Mutating a minibinder against divalent cation tolerance protein

The target is divalent cation tolerance protein.

Target sequence: MEQICLVTTVVDARSVADVLAASAVAGRLAAAARVSGPVDSTYWWDGRVETAQEWSVQFKTAPDRLAALVDHVRVAHPYDVPEILVATVGSGNPDYHSWVFDQTRH

Starting binder sequence: SDDSPEGRRYRRERLAEFKAEAAEIAALILAASRRVGDRDVQLEYLRQLVPFFADNKELRERLRAGEPGAEQRLERLAEEGRALARSI

Backbone model:
Amino acid sequence: MEQICLVTTVVDARSVADVLAASAVAGRLAAAARVSGPVDSTYWWDGRVETAQEWSVQFKTAPDRLAALVDHVRVAHPYDVPEILVATVGSGNPDYHSWVFDQTRH
Amino acid sequence: SDDSPEGRRYRRERLAEFKAEAAEIAALILAASRRVGDRDVQLEYLRQLVPFFADNKELRERLRAGEPGAEQRLERLAEEGRALARSI
């Protein structure tokens, strides 16, 4: 019943990923953020299949913080058109869902 | 702005340099924030990273568009970011 949100983004510098994670959690926009990478991203660009090295950031947050978190990531993101994806999670460990709500209370 | 091939190459190179420099400065500010024991001071360092990145991105867009003075403003922003990192 208590839904939480996963938000993911990628950047091309580890330090930027670390900044997004730290600033979002410190500001109570997310309960937790996970930086992973480097990863190889593969995508179509200018008619070709391109590969680039990136670092992924995954945030866990409550629905009432979602809009603020997305704006925070978008404003601070170095890309012109950043990948920022949202998924909702309706089930899992209820104690963890409660903890996410507790950490994002503002 | 200089629309010659040399001018366009110069701007392209500078854009890449300013983006990389912003990432370097952000790493310095983050490292400085981790050494601060006072939580309110630490949060202030982290909060300033968002407008720093936002300003860098906006000024890079203006430099790409050839706006006069954008390069100098990017240089000043970088100086301010490095000073913030040193202010522990």
């Amino acid at each position: 019943m208590e839904q939480i949100c996963l938000v993911t983004t990628v950047v091309d510098a580890r330090s930027v990923a670390d900044v997004l994670a730290a600033s979002a959690v410190a500001g109570r926009l997310a309960a937790a953020a996970r930086v992973s990478g480097p990863v190889d991203s593969t995508y179509w660009w200018d008619g070709r299949v391109e590969t680039a090295q990136e670092w992924s950031v995954q945030f866990k947050t409550a629905p009432d913080r979602l809009a603020a978190l997305v704006d925070h990531v978008r404003v601070a993101h170095p890309y012109d058109v950043p990948e920022i994806l949202v998924a909702t999670v309706g089930s899992g460990n209820p104690d963890y869902h409660s903890w996410v709500f507790d950490q994002t209370r503002h | 702005s200089d629309d010659s091939p040399e001018g366009r190459r110069y701007r392209r190179e500078r854009l890449a340099e300013f983006k990389a420099e912003a990432a370097e400065i952000a790493a310095l500010i983050l490292a400085a924030s981790r050494r601060v024991g006072d939580r309110d001071v630490q949060l202030e360092y982290l909060r300033q990273l968002v407008p720093f990145f936002a300003d860098n991105k906006e000024l890079r867009e203006r430099l790409r568009a050839g706006e006069p003075g954008a390069e100098q403003r990017l240089e000043r922003l970088a100086e301010e970011g490095r000073a913030l990192a040193r202010s522990i």

Every structure and outcome here is a computed prediction, and none has been confirmed by experiment.

Round 1 makes F53V in the binder's second helix, where the phenylalanine rests against target V16, V19 and A76. The variant comes out behind the starting design in the prediction. It cannot be placed on the target with confidence, perhaps because valine is too short to reach this nonpolar patch.

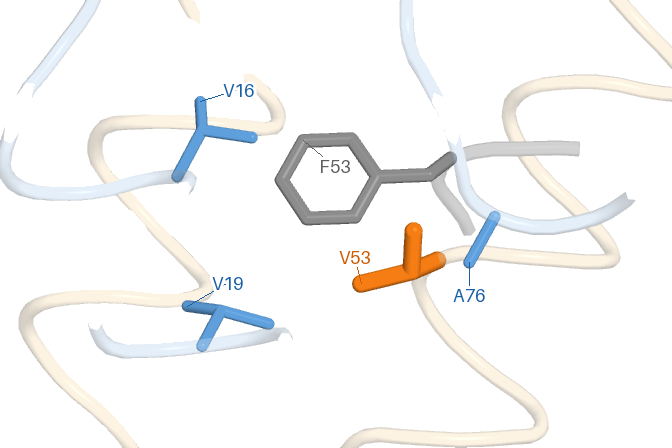
F53V is shown with the old side chain in gray, the new one in orange, and target V16, V19 and A76 in blue. These views use one predicted model apiece and draw its polar contacts as dashes; some don't hold up in repeat predictions, and the text doesn't count them.

Round 2 tries F53G, replacing the same ring over target V16, V19 and A76. This is a far poorer predicted binder, and the starting design remains the current lead. No reliable pose emerges. Glycine has no side chain to bury and tends to loosen helices, and either could contribute.

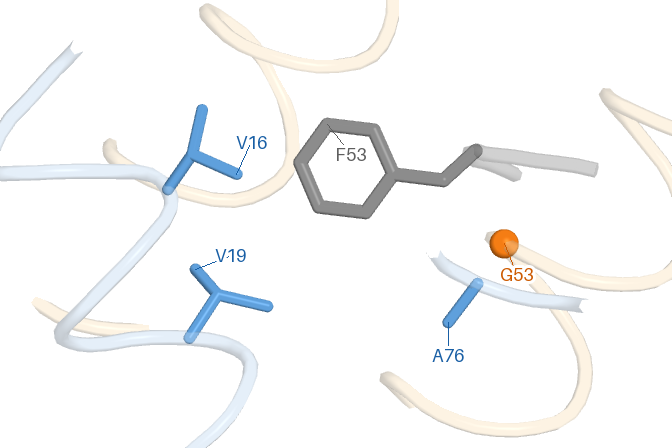
F53G is shown with target V16, V19 and A76.

In round 3, L30R + A54L changes a first-helix leucine lying against target D18 and V19, and a second-helix alanine touching target V75. The pair falls far behind in the prediction. With no trustworthy pose the cause is uncertain: arginine may spoil a nonpolar contact, or the new leucine may crowd the interface.

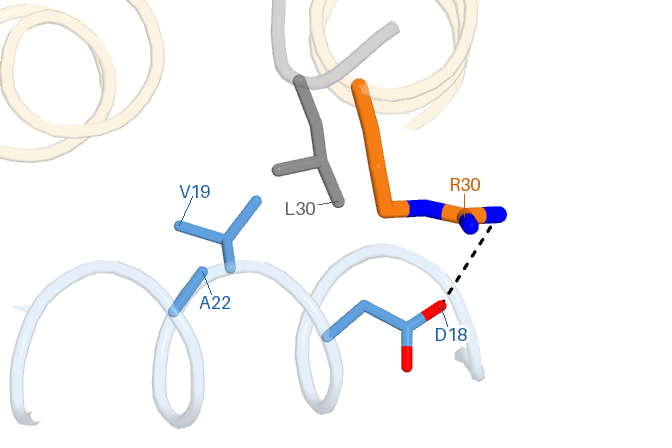
L30R is shown with target D18, V19 and A22.

Round 4 combines K19Y + F53I. Binder K19, in the first helix, forms a salt bridge with target D12, while F53 covers target V16, V19 and A76. The prediction is about level, and the current lead stays. The binder shifts, with Y19 hydrogen bonding to the backbone of target A76 and touching P78, and I53 meeting target H72 and A76. Contacts are gained and lost elsewhere too, suggesting that one arrangement is traded for a comparable one.

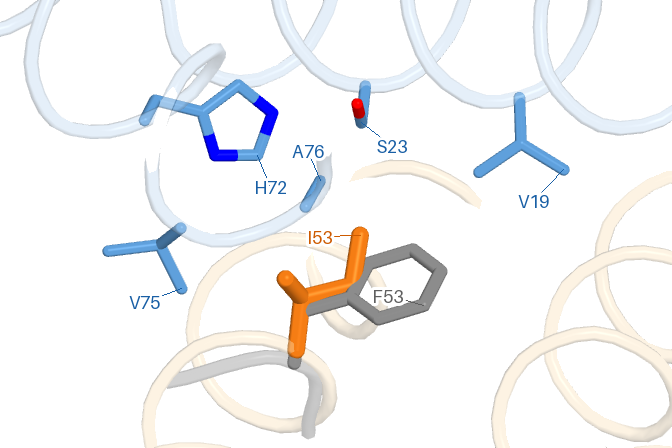
F53I is shown with target V19, S23, H72, V75 and A76, with the old binder laid onto the new pose.

Round 5 makes A26L, at a first-helix alanine that only grazes target V19. The result is a poorer predicted binder. Its placement is uncertain, so it is only a guess that this spot lacks room for a larger side chain.

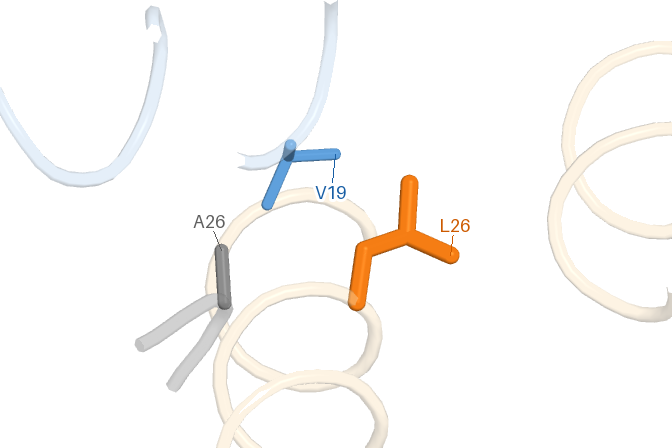
A26L is shown with target V19.

Round 6 tries F53L, again replacing the ring against target V16, V19 and A76. It comes out far ahead in the prediction and becomes the current lead. L53 touches target A76, binder L46 reaches target A26, and binder K57 settles against target H77, although binder R60 loses its hydrogen bond to the backbone of target P78. Leucine plausibly keeps the reach that valine and glycine lack while letting the helix seat better than the ring does. Isoleucine, tried only alongside K19Y, offers no clean comparison.

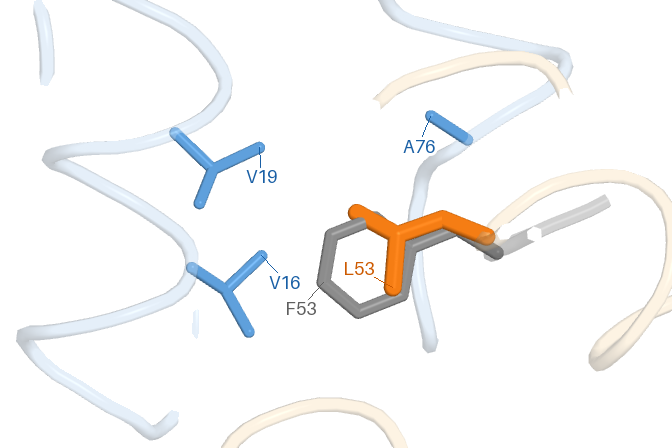
F53L is shown with target V16, V19 and A76.

Round 7 makes E61Q in the second helix, where the glutamate sits near the likewise negative target D80. This is a better predicted binder, and the mutation is kept. Q61 makes only marginal contact with D80 in this model, so the likely benefit is relief of charge repulsion by a neutral side chain of similar size.

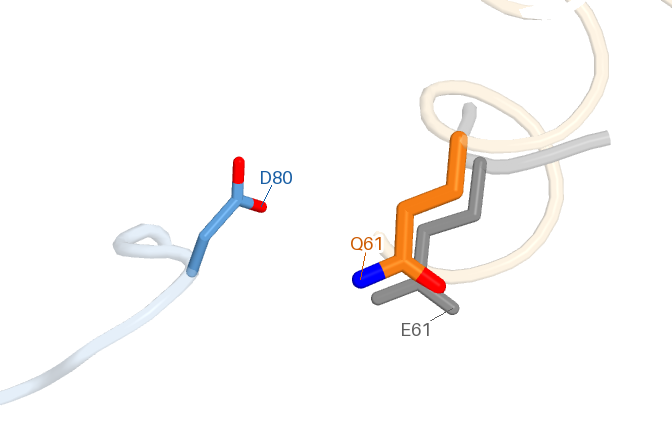
E61Q is shown with target D80.

In round 8, L15A + S33I alters two first-helix residues with no consistent target contact. The pair comes out ahead in the prediction and joins the current lead. Neither new residue engages the target, but binder K19 now leans on target Y79, binder R34 forms a salt bridge with target D18, and binder L46 moves from target A26 to A22. A subtle adjustment of the helices may be responsible, and neither mutation can be credited alone.

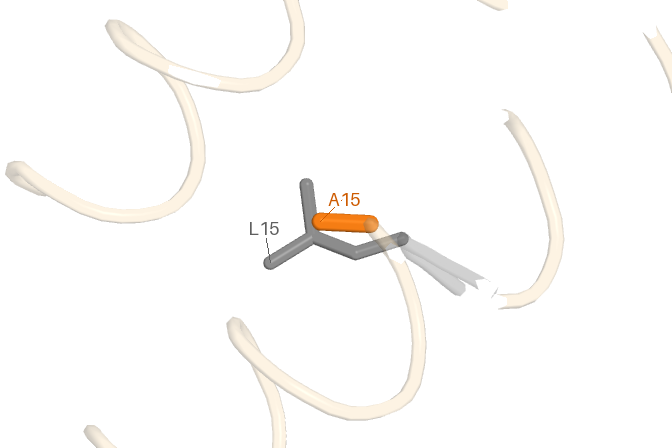
L15A is shown, with no target residue close enough to draw.

Round 9 tests K19R + L77N. Binder K19 pairs with target D12 and touches P78 and Y79, while binder L77, in the third helix, has no regular contact with the target. The prediction puts the variant behind. R19 keeps the lysine's contacts, but the binder loses links from R34 to target D18, from L46 to target S23, and from Q61 to target D80. A polar asparagine might disturb the binder's own packing, though this round cannot separate the mutations.

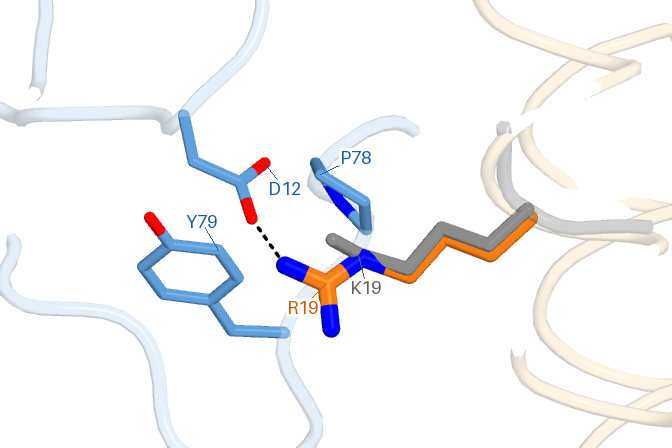
K19R is shown with target D12, P78 and Y79.

Round 10 makes R39P, at a second-helix arginine without a stable target partner. Predicted binding is essentially unchanged, and the mutation is not kept. Proline also stays off the target. Binder R34 and L46 lose their respective contacts with target D18 and S23, which suggests that these are dispensable.

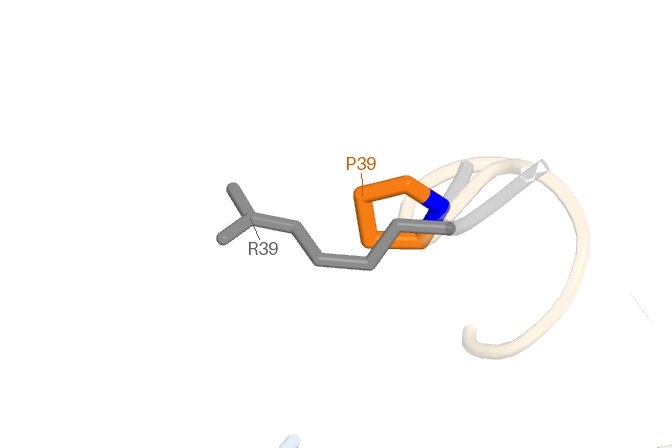
R39P is shown, with no target residue close enough to draw.

Round 11 tries P51Q, replacing a second-helix proline that has no consistent target contact. A better predicted binder results and becomes the current lead. Q51 does not engage the target either, and the contacts of binder R34 with target D18 and binder L53 with target A76 disappear, so contacts do not explain the gain. Proline within a helix interrupts backbone hydrogen bonding, and glutamine may steady this stretch.

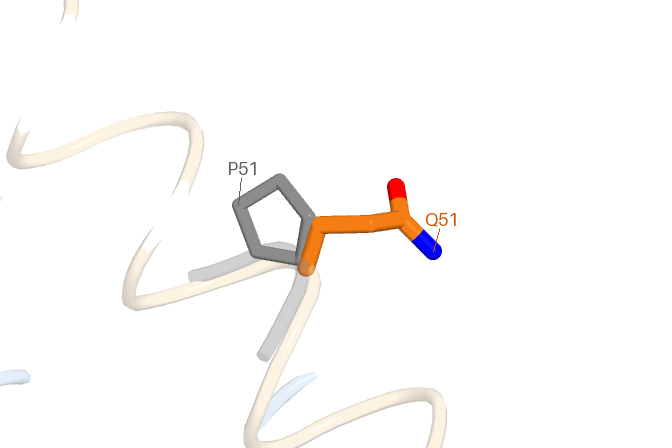
P51Q is shown, with no target residue close enough to draw.

In round 12, R64K changes a second-helix arginine that forms a salt bridge with target D80. The prediction is about even, so R64 stays. Lysine makes the same bridge, suggesting that either positive side chain serves.

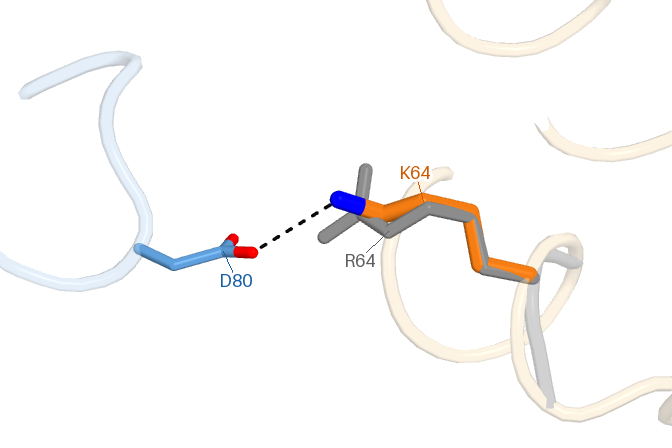
R64K is shown with target D80.

Round 13 combines A26R + L30S in the first helix, where A26 brushes target V19 and L30 lies against target D18 and V19. The variant lands far behind in the prediction. R26 reaches target V16, but S30 scarcely meets V19. Binder K19 loses its salt bridge to target D12, and binder A23 its backbone hydrogen bond to target S15. Added bulk at one position and lost nonpolar surface at the other may together unseat the helix.

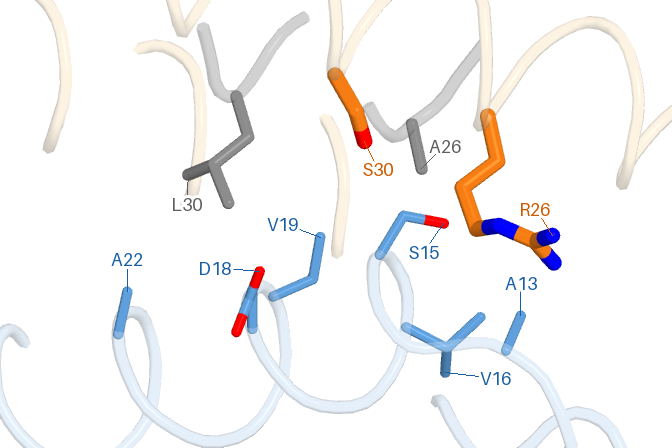
A26R + L30S is shown with target A13, S15, V16, D18, V19 and A22.

Round 14 makes L49W, at a second-helix leucine resting on target V19. This is a much poorer predicted binder. Tryptophan holds no lasting contact with the target, probably because its broad ring does not fit where leucine sits.

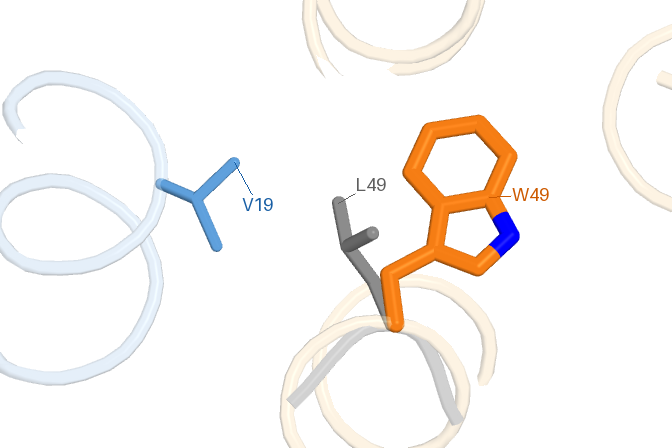
L49W is shown with target V19.

Round 15 tries L43F, at a second-helix leucine touching target A26. It roughly ties with the current lead in the prediction and is not carried forward. Phenylalanine covers target A26 and G27, while binder L46 loses contact with target S23. This spot seems to tolerate a ring without rewarding it.

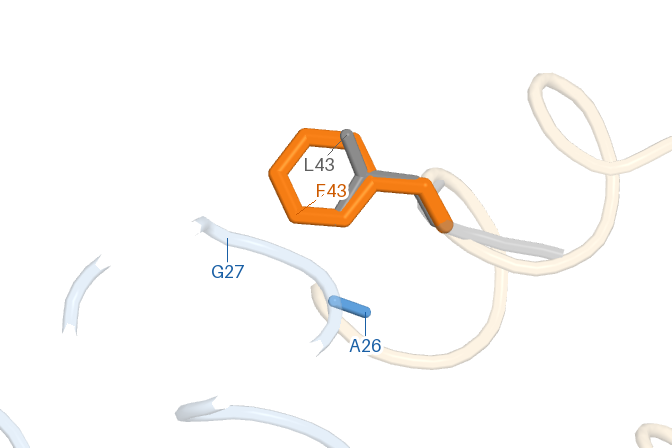
L43F is shown with target A26 and G27.

Round 16 tests K19V + A23L. Binder K19 pairs with target D12 and touches Y79, and the backbone of binder A23 hydrogen bonds to target S15. In the prediction, the pair comes out far behind. The new valine only skims target P78, L23 presses on target V16 and P78, and binder Q61 loses its hydrogen bond to target D80. Nonpolar contacts apparently fail to replace the polar ones, though either mutation could dominate the loss.

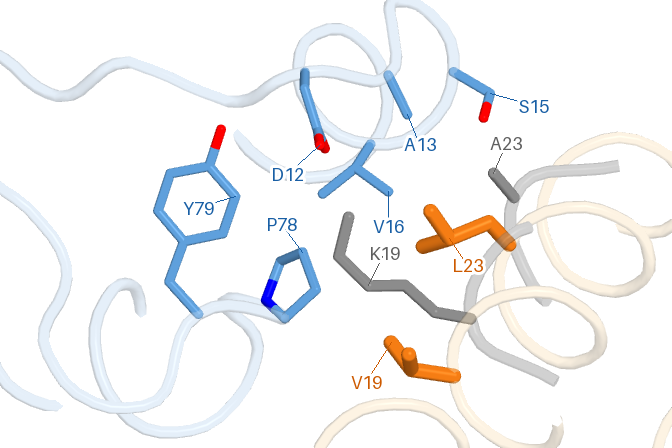
K19V + A23L is shown with target D12, A13, S15, V16, P78 and Y79.

In round 17, A27L changes a first-helix alanine in faint contact with target S15. Predicted binding holds about steady, and the current lead is retained. Leucine makes fuller contact with S15, but a small polar serine probably offers it little nonpolar surface to bury.

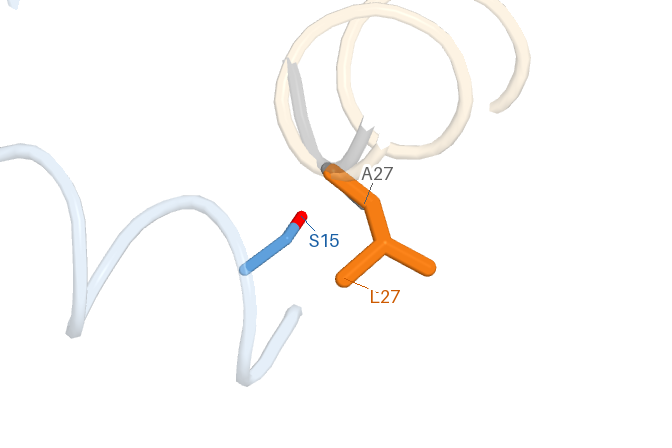
A27L is shown with target S15.

Round 18 makes K19R alone, at the lysine that pairs with target D12 and touches Y79. The variant is neither ahead nor behind in the prediction, so K19 stays. Arginine preserves those contacts and adds target P78. This points to L77N as the likelier problem in round 9, although the current lead has since acquired P51Q.

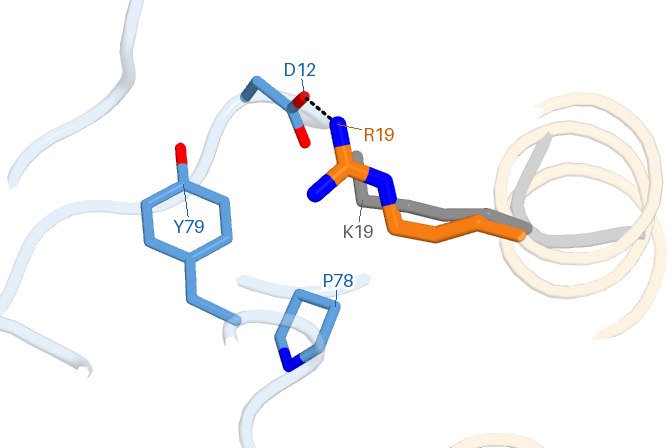
K19R is shown with target D12, P78 and Y79.

Round 19 tries A54W, at a second-helix alanine that lightly touches target V75. It is a comparable predicted binder and is not kept. Tryptophan lies against V75, binder V50 gains target A76, and binder K57 gains target P78 but loses its hydrogen bond to the backbone of target Y79. These changes may offset one another.

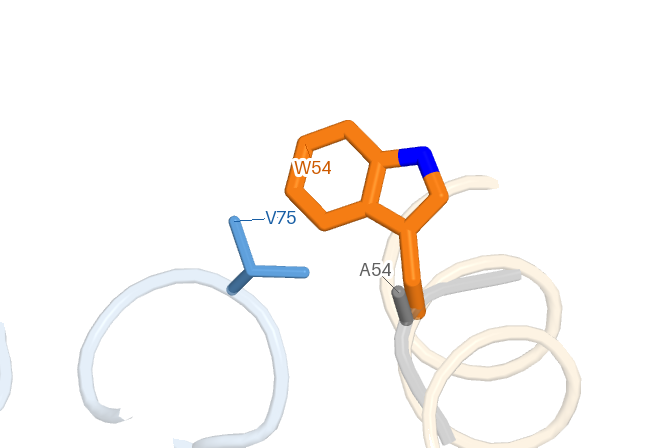
A54W is shown with target V75.

The best design overall is the one from round 11, carrying L15A + S33I + P51Q + F53L + E61Q. It is a far better predicted binder than the starting design, and its interface is modelled with confidence.

Final binder sequence: SDDSPEGRRYRRERAAEFKAEAAEIAALILAAIRRVGDRDVQLEYLRQLVQFLADNKELRQRLRAGEPGAEQRLERLAEEGRALARSI

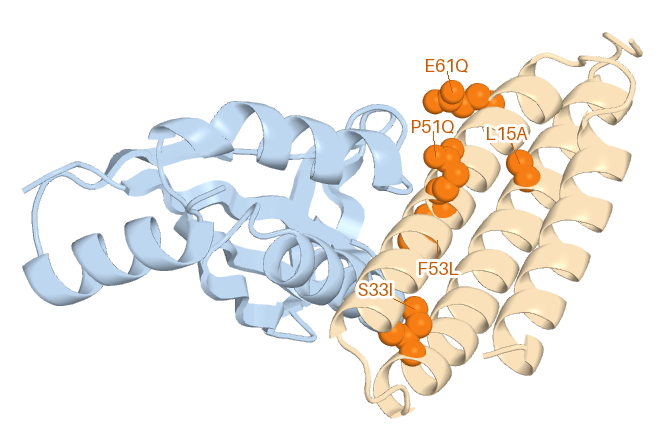
The whole final complex is shown with the target in pale blue, the binder in pale orange, and the side chains that differ from the start as orange spheres.

The predictions favor a binder that lays medium-sized nonpolar side chains along the target's helices. Binder L30, L49 and L53 gather around target V19, L46 meets target A22 and S23, L43 meets target A26, and V50 meets target H72. Leucine is the best residue tried at binder position 53. Larger side chains are tolerated at binder positions 27, 43 and 54, but bring no predicted gain.

Around this center, the predictions favor polar groups that complement the target's loops. Lysine or arginine suits binder position 19, opposite target D12, and position 64, opposite target D80, while neutral glutamine suits position 61. Binder K57 hydrogen bonds to the backbone of target R74, H77 and Y79, and binder R60 to that of target P78, though neither is tested by mutation. Away from direct contact, glutamine is preferred to proline at binder position 51, and L15A + S33I is favored as a pair.

The predictions disfavor valine or glycine at binder position 53, tryptophan at 49, leucine at 26, and a negative charge facing target D80. They also support keeping binder L30 and the small A23, whose backbone bonds to target S15, although that evidence comes only from paired mutations.